An antibody Fv against FeoA, one mutant at a time

A methionine on a short helix of the ferrous iron uptake protein FeoA, from Eubacteriales, lies among the aromatic rings of the antibody Fv examined here. Every structure and binding outcome below is computed, and none is measured.

The target sequence is: MKTLKDVKPGQSAVVDKVLVTGTAKGRLMAMGVLKGATIGVVKVAPLGDPIEVQIKGYNLSFRKSEAEQIMVL

The starting Fv is: VH: QVQLVQSGAEVKKPGASVKVSCKASGYNVLDYFMHWVRQAPGQGLEWVGWIFFDEGETFYAQKFRGRVTMTRDTSISTAYMELSRLRSDDTAVYYCARQNIIELRNDLDYWGRGTLVTVSS VL: QAVLTQPPSVSGAPGQRVTISCTGSSSNIGGGYDVHWYQQLPGTAPKLLIYGNNKRASGVPDRFSGSKSGTSASLAITGLQAEDEADYYCQSFDKSTADTVFGGGTQLTVL

Predicted complex (target, then binder):
């Protein structure tokens, strides 16, 4: 199972599924994390956390635990 | 032609529930969020929440969690909002409004004409 | 209380310029999230006027314009006309709640 955590800096991935449910899923969807969306990984801090990404021109920062909940193709 | 056609006005007593419908036409509903926004008489716009037609996923403003349920029927392109345990301050016009997820836009580009819900004893 | 702050009312004479402010915080406008504007004529549903901070919706005359800077946005109306008399709402996204958020609305009177 590949998640956003496994995507290297300078690479992009297409969202397959958000693994969390309820309010956490709704929050990610509202931020643009939807099936078919492209997320580019900009940089990853030395300990793998946080992960800075770009979604359609917006920079977002994910904790490693959040990135593990976003399946990618 | 995008159209959002809402159900007719409702008069309810406190404690009852109301279910408002919004039938969409002129586009592929699966690609869009449907928002619900209400406006009490003489007041501003208040966001209630959204439903995503494809998956049926919902997200509600904290004020309405526990009292609102949003559903949809993709076969007839219709979204529903049900509000329970009605109070007099739930009297408002309830609008459905479309948000396009394409290009991550989050403006509400088309609105229904609104459904007046009156709660009085 | 509205998350975004707008003046309750503004007024102007025909032909003049008016502006309507919309002030948020670092969790919404200041976080880089777009601002949209809606016009609500008396007795009607809101209508999209400006989206993406400064883009006019289809059919909106170019005397309507929008801008955003810092934690605030502004709607400007030049060449003010009687039919511009309406309520105006700004809207954005708040990252702390994941809510769609509106301003409290501004009643524009054309004198």

Numbering is sequential along each chain. Antibody residues are marked VH or VL, and all others belong to FeoA. At the start, that methionine, Met29, meets VH Phe33, Trp50 and Phe52, while VH Glu55 and Glu57 form salt bridges with Lys25. CDR-H3 reaches the loop residues Gly32, Leu34 and Lys56, and CDR-L3 covers Arg27, Ala30 and Met31. Each mutant is compared with the parent sequence, meaning the best design so far.

The first mutant, VL Y33L, is predicted to bind better. The tyrosine in CDR-L1 only grazes Leu60, whereas leucine rests against Tyr58 on a target strand. The smaller nonpolar side chain may fit this patch more closely, although VH Phe33 loses its contact with Leu34. This mutant becomes the parent sequence.

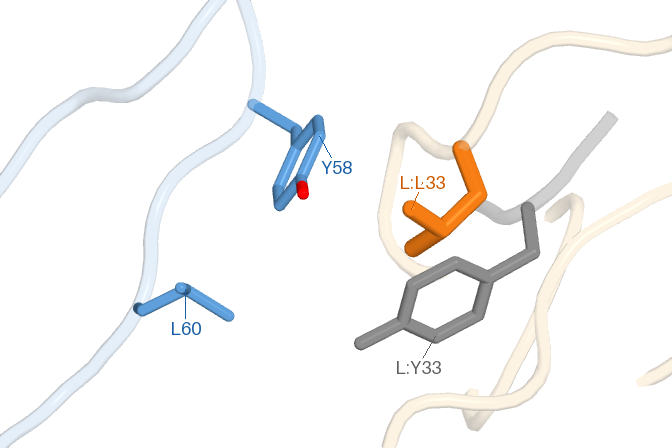
VL Y33L is shown with the old side chain gray, the new one orange, and target Tyr58 and Leu60 blue. These views use one predicted model apiece and draw its polar contacts as dashes; the text goes by what most predictions agree on, which may be fewer bonds.

Together, VH F59G, VH L104V and VL T97I are expected to hurt badly. In the parent, VH Phe59 covers Gly26, VH Leu104 meets Lys56 through packing and a backbone hydrogen bond, and VL Thr97 brushes Arg27. The mutant cannot be placed reliably on FeoA and is dropped. Losing the ring over Gly26 is one plausible cause, but the mutations cannot be separated.

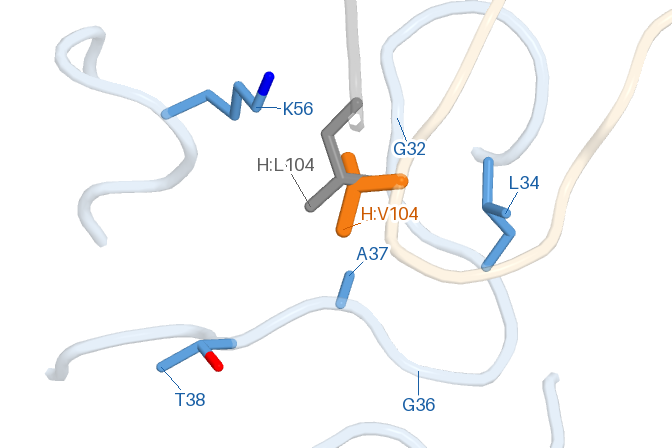
VH L104V is shown near target Gly32, Leu34 and Lys56.

VH L104N alone is predicted to bind worse. Asparagine still lies against Lys56, but the backbone hydrogen bond is gone. A small polar amide probably suits this CDR-H3 position less well than a hydrophobic group, which can pack along the carbon stem of a lysine. Leucine stays.

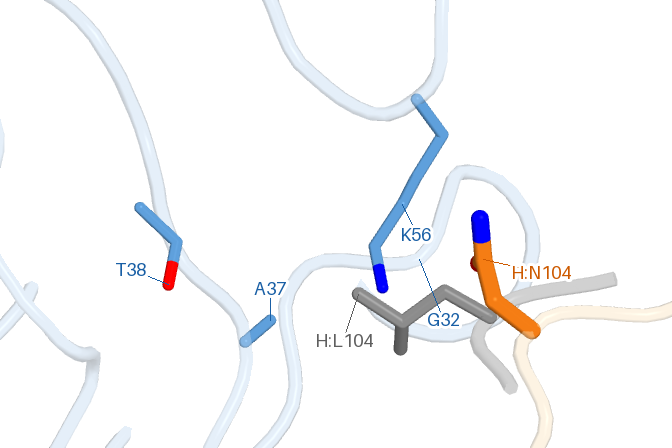
VH L104N appears with target Gly32, Ala37, Thr38 and Lys56.

Combining VH F52Y, VH F59I and VL K95N is predicted to destabilize the complex severely. The parent uses VH Phe52 against Met29, VH Phe59 against Gly26, and VL Lys95 for a backbone hydrogen bond with Arg27. With no trustworthy model of the mutant complex, it is unclear which change matters. None is kept.

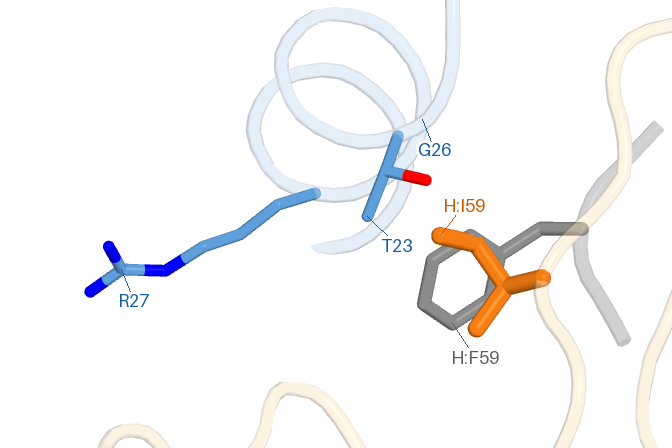
VH F59I is drawn beside target Thr23, Gly26 and Arg27.

The VH W50Y mutant is expected to be a much weaker binder. This CDR-H2 tryptophan spans Gly26, Met29 and Ala30, where the tiny glycine and alanine leave room for a broad ring to approach the helix. The mutant's binding position is uncertain, but a reasonable inference is that tyrosine, though aromatic, covers too little of that surface. Tryptophan is retained.

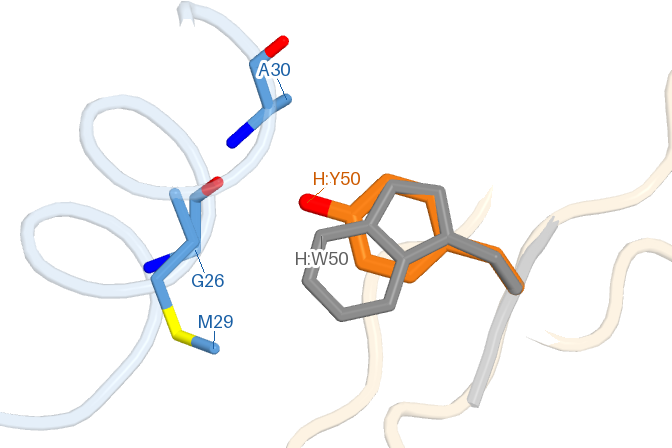
VH W50Y is laid onto the parent's pose, with target Gly26, Met29 and Ala30.

A mutant carrying VH E57Y, VH L104E and VL L33W is predicted to bind far worse. The replaced residues lie against Lys25 and Met29 (VH Glu57), Lys56 (VH Leu104) and Tyr58 (VL Leu33). One might expect a new glutamate to pair with Lys56, but no dependable complex emerges to show this or to single out a cause. The parent stands.

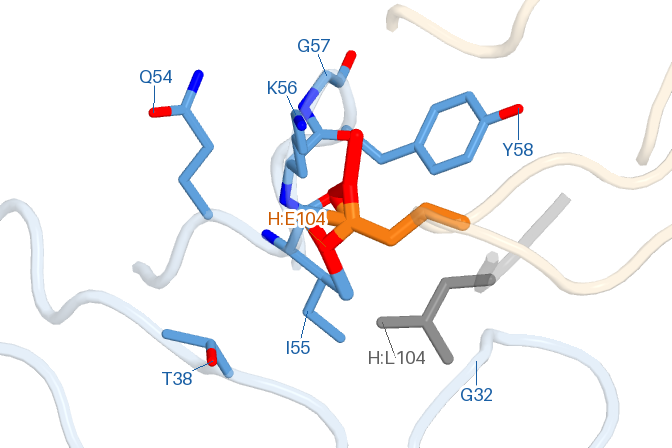
VH L104E is shown among target Gly32, Ile55, Lys56 and Tyr58.

VH E55D is expected to hurt greatly. The glutamate forms a salt bridge with Lys25, and aspartate offers the same charge on a side chain one methylene shorter. The mutant has no reliable placement, so the explanation is tentative: the carboxylate may need glutamate's full reach. Glutamate remains.

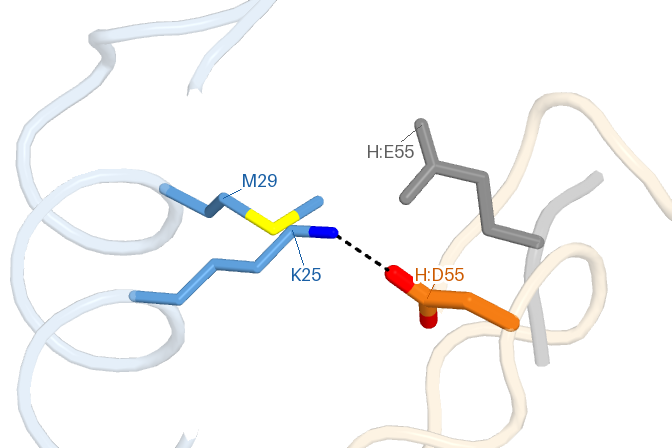
VH E55D appears beside target Lys25 and Met29.

With VH E55R, VH R105W and VL F93V, the Fv is expected to be a far weaker binder. The mutations reverse the charge facing Lys25, replace an arginine that skims Lys56, and remove a ring from Ala30 and Met31. Repulsion from Lys25 could contribute, but the modelled complex is too uncertain to interpret, and the set is discarded.

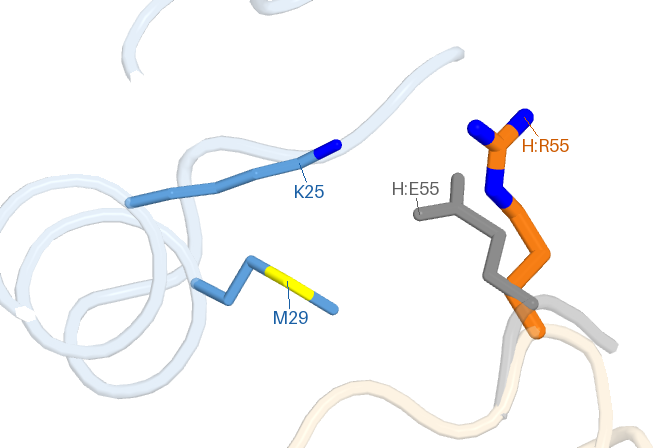
VH E55R is drawn with target Lys25 and Met29.

VH E57D is predicted to stabilize the complex greatly. In the current parent, the glutamate touches Lys25 and Met29 without a salt bridge. Aspartate preserves that packing and pairs with Lys25, while VH Phe59 gains contact with Thr23. The shorter side chain seems to position its charge better, so the same substitution has opposite effects at VH positions 55 and 57. This is the new parent sequence.

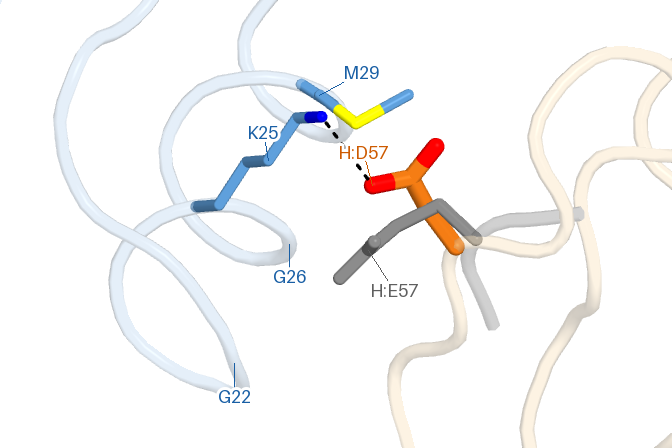
VH E57D is shown with target Gly22, Lys25, Gly26 and Met29.

The VL F93W mutant is predicted to bind much worse. Tryptophan keeps phenylalanine's contacts with Ala30 and Met31 and even adds a hydrogen bond to the Ala30 backbone. These contacts do not explain the result, though the larger ring may be hard to accommodate. It is not carried forward.

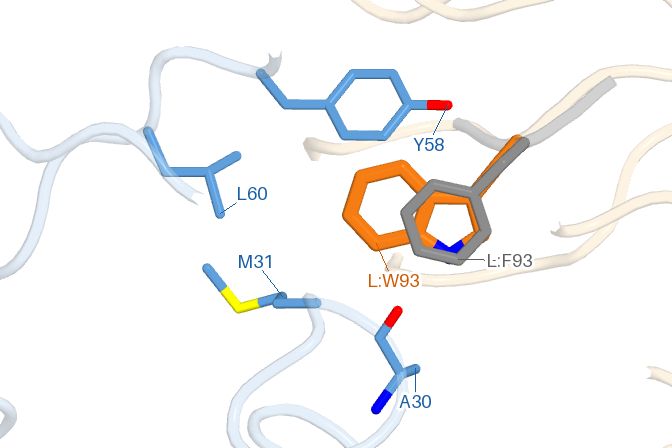
VL F93W appears near target Ala30, Met31, Tyr58 and Leu60.

Introduced together, VH L104F, VH N106H and VL F93L are expected to help. Where VH Leu104 meets only Lys56, phenylalanine spreads across Met31, Gly32, Ile55, Lys56 and Tyr58. VH His106 lightly touches Ala30 and Tyr58, whereas the asparagine has no steady partner. VL Leu93 gives up Ala30 but holds Met31, which VL Lys95 now also contacts. The broad packing of VH Phe104 is an appealing explanation, but credit belongs to the group, and all three enter the parent sequence.

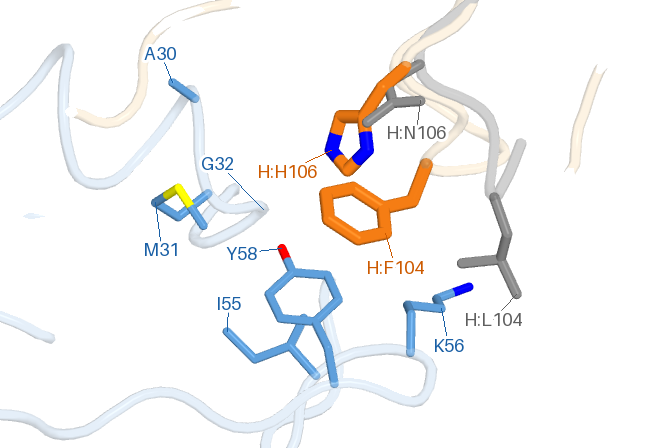
VH L104F and VH N106H are shown with target Ala30, Met31, Gly32, Ile55, Lys56 and Tyr58.

The VL mutations G31E, L93D and T97S are predicted to destabilize the complex sharply. VL Asp93 leaves Met31 for Thr23 and a salt bridge with Arg27. The faint contacts of VL Gly31 with Tyr58 and Asn59, and of VL Thr97 with Arg27, disappear, and VH Phe104 loses Gly32. This suggests a shifted interface in which the new ion pair does not repay the lost packing. The parent is unchanged.

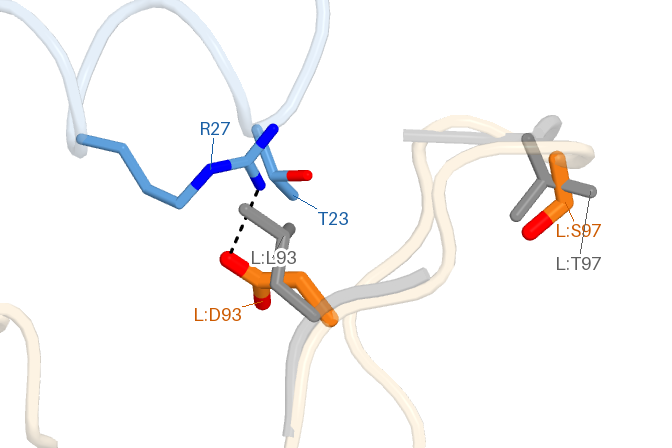
VL L93D and VL T97S appear by target Thr23 and Arg27, with the parent laid onto the mutant's pose.

VH W50R with VL D94L and VL K95N is predicted to bind far worse. The mutant lacks the indole over Gly26, Met29 and Ala30, an aspartate that grazes Met31, and a lysine that lies along Met31 and Leu60 while hydrogen bonding to the Asn59 backbone. It finds no convincing position and is set aside. Given VH W50Y, losing tryptophan is a likely contributor.

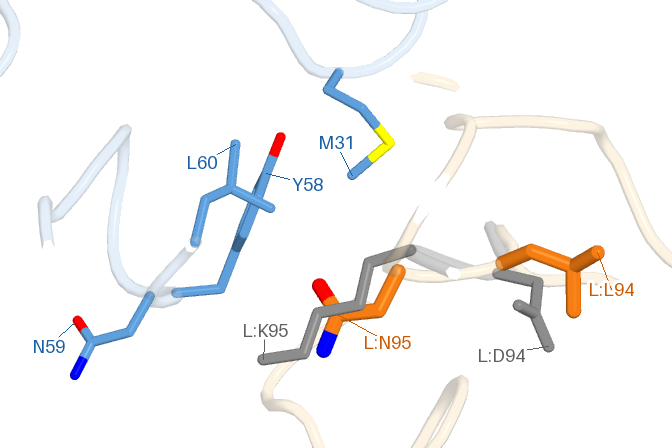
VL K95N and VL D94L are laid onto the parent's pose near target Met31, Tyr58, Asn59 and Leu60.

The mutant with VH D57Y, I101F and F104V is expected to be a weaker binder. VH Tyr57 still touches Lys25 and Met29 but cannot form the salt bridge, and VH Phe59 loses Thr23. VH Phe101 meets Leu34 as isoleucine does, while VH Val104 retains only Ile55 from the phenylalanine's wide footprint. Lost charge and lost coverage may both matter, and nothing is adopted.

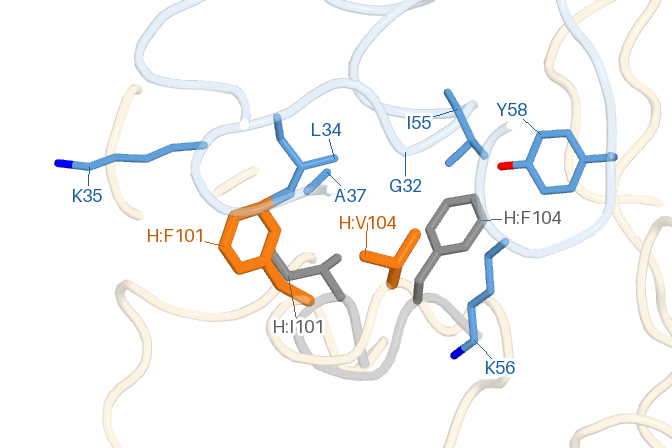
VH F104V and VH I101F are drawn with target Gly32, Leu34, Ile55, Lys56 and Tyr58.

As a set, VH F33M, F59V and I101V are expected to hurt. VH Met33 maintains contact with Met29, and VH Val101 with Leu34, but VH Val59 reaches only Gly26, where phenylalanine also covers Thr23 and Arg27. Reduced coverage of the helix is the most visible change, although it is not tested alone. The parent carries on.

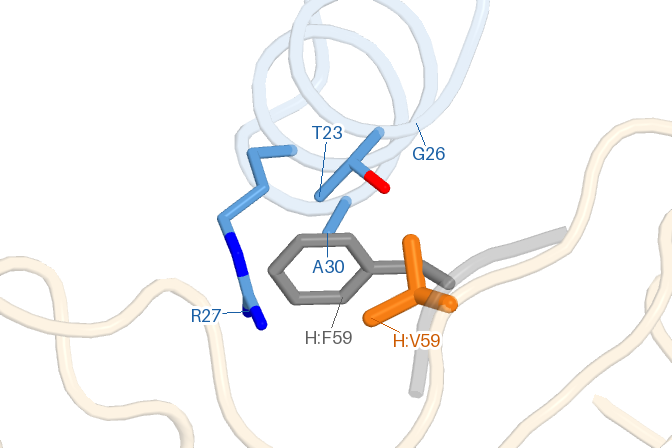
VH F59V is shown beside target Thr23, Gly26, Arg27 and Ala30.

VL L93M is predicted to bind about as well as the parent sequence. Methionine holds Met31, as leucine does, and also reaches Tyr58 without evident benefit. The position appears to accept either medium-sized nonpolar side chain, and leucine is kept.

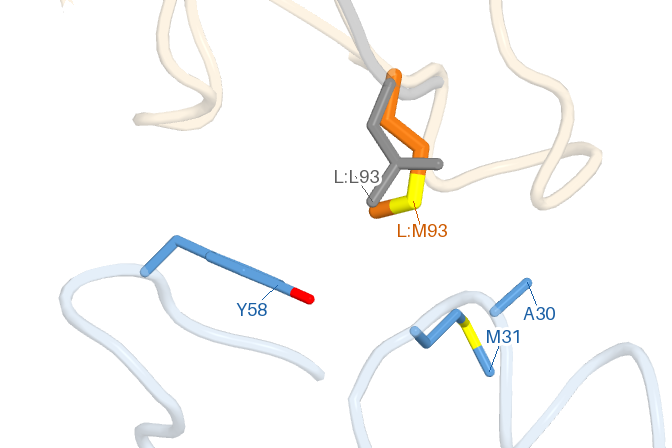
VL L93M appears with target Ala30, Met31 and Tyr58.

At the same position, VL L93Y is predicted to destabilize the complex strongly. Tyrosine keeps Met31, hydrogen bonds to its backbone and adds Ala30. Its neighbours change too: VH Phe104 trades Tyr58 for Leu34, VL Lys95 loses its hydrogen bond to Asn59, and VL Ala98 loses Met31. As with tryptophan, a bulky ring may crowd this spot despite the extra local contacts. Leucine stays again.

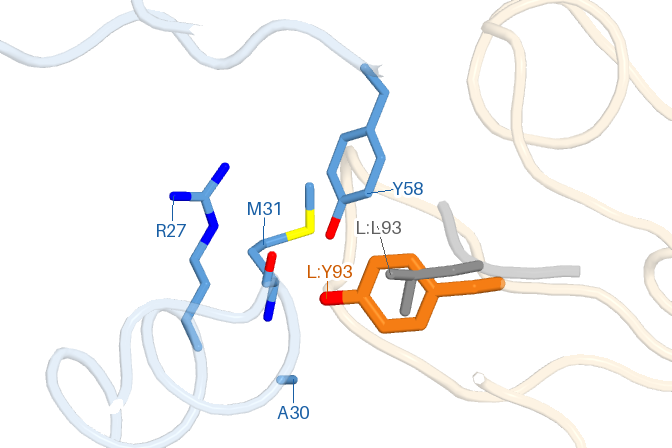
VL L93Y is drawn among target Arg27, Ala30, Met31 and Tyr58.

An Fv bearing VH W50D, T58Q and I101W is expected to be a much weaker binder. Aspartate replaces the indole on the helix, glutamine replaces a threonine that just reaches Gly26, and tryptophan replaces the isoleucine against Leu34. No reliable complex is predicted, as with the other mutants lacking VH Trp50, though the accompanying mutations may contribute. It is not retained.

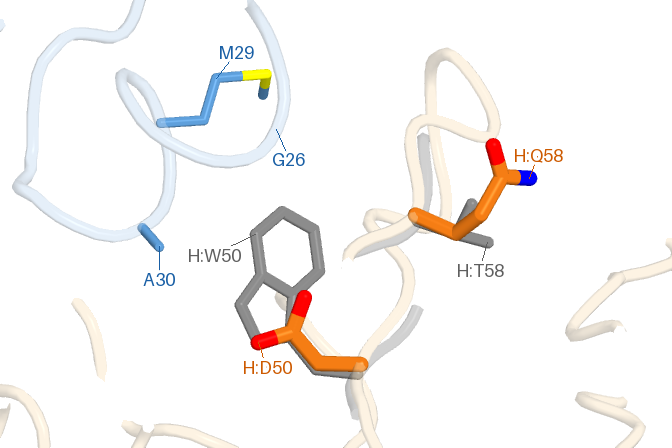
VH W50D and VH T58Q are laid onto the parent's pose beside target Gly26, Met29 and Ala30.

The best design of the series carries VH E57D, L104F and N106H with VL Y33L and F93L. It is predicted to bind far better than the starting Fv, and its interface is modelled with confidence.

Its sequence is: VH: QVQLVQSGAEVKKPGASVKVSCKASGYNVLDYFMHWVRQAPGQGLEWVGWIFFDEGDTFYAQKFRGRVTMTRDTSISTAYMELSRLRSDDTAVYYCARQNIIEFRHDLDYWGRGTLVTVSS VL: QAVLTQPPSVSGAPGQRVTISCTGSSSNIGGGLDVHWYQQLPGTAPKLLIYGNNKRASGVPDRFSGSKSGTSASLAITGLQAEDEADYYCQSLDKSTADTVFGGGTQLTVL

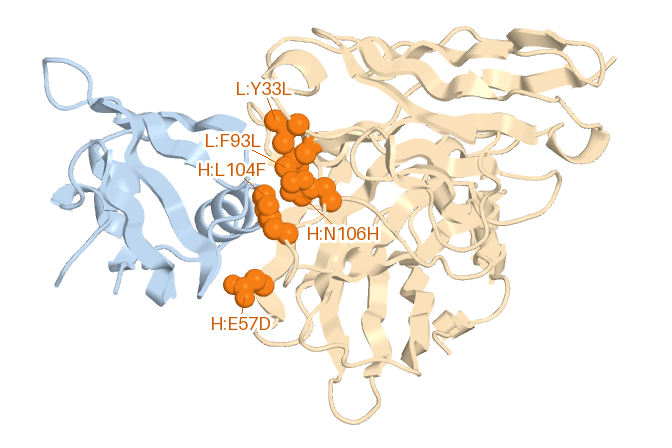
The whole final complex shows FeoA in pale blue and the Fv in pale orange, with side chains that differ from the start as orange spheres.

Against this face of FeoA, the predictions favor broad aromatic cover of the helix: VH Trp50 over Gly26, Met29 and Ala30, VH Phe59 over Thr23, Gly26 and Arg27, and VH Phe33 and Phe52 beside Met29. Of these, only the tryptophan is tested alone. Lys25 is best served by acids of matched length, glutamate at VH 55 and aspartate at VH 57.

Across the adjoining loops and strands, they favor nonpolar packing, with VH Ile101 on Leu34, VL Leu33 on Tyr58, and VH Phe104 reaching from Met31 to Tyr58, although support for both VH choices comes from combined mutations. Met31 is suited by leucine or methionine at VL 93, alongside VL Lys95 and Ala98.

The predictions argue against shrinking the rings on the helix, shortening or reversing the acid at VH 55, placing a small or polar residue at VH 104, and putting tryptophan, tyrosine or probably aspartate at VL 93. At that last position, a close nonpolar fit appears to be worth more than an added hydrogen bond or salt bridge.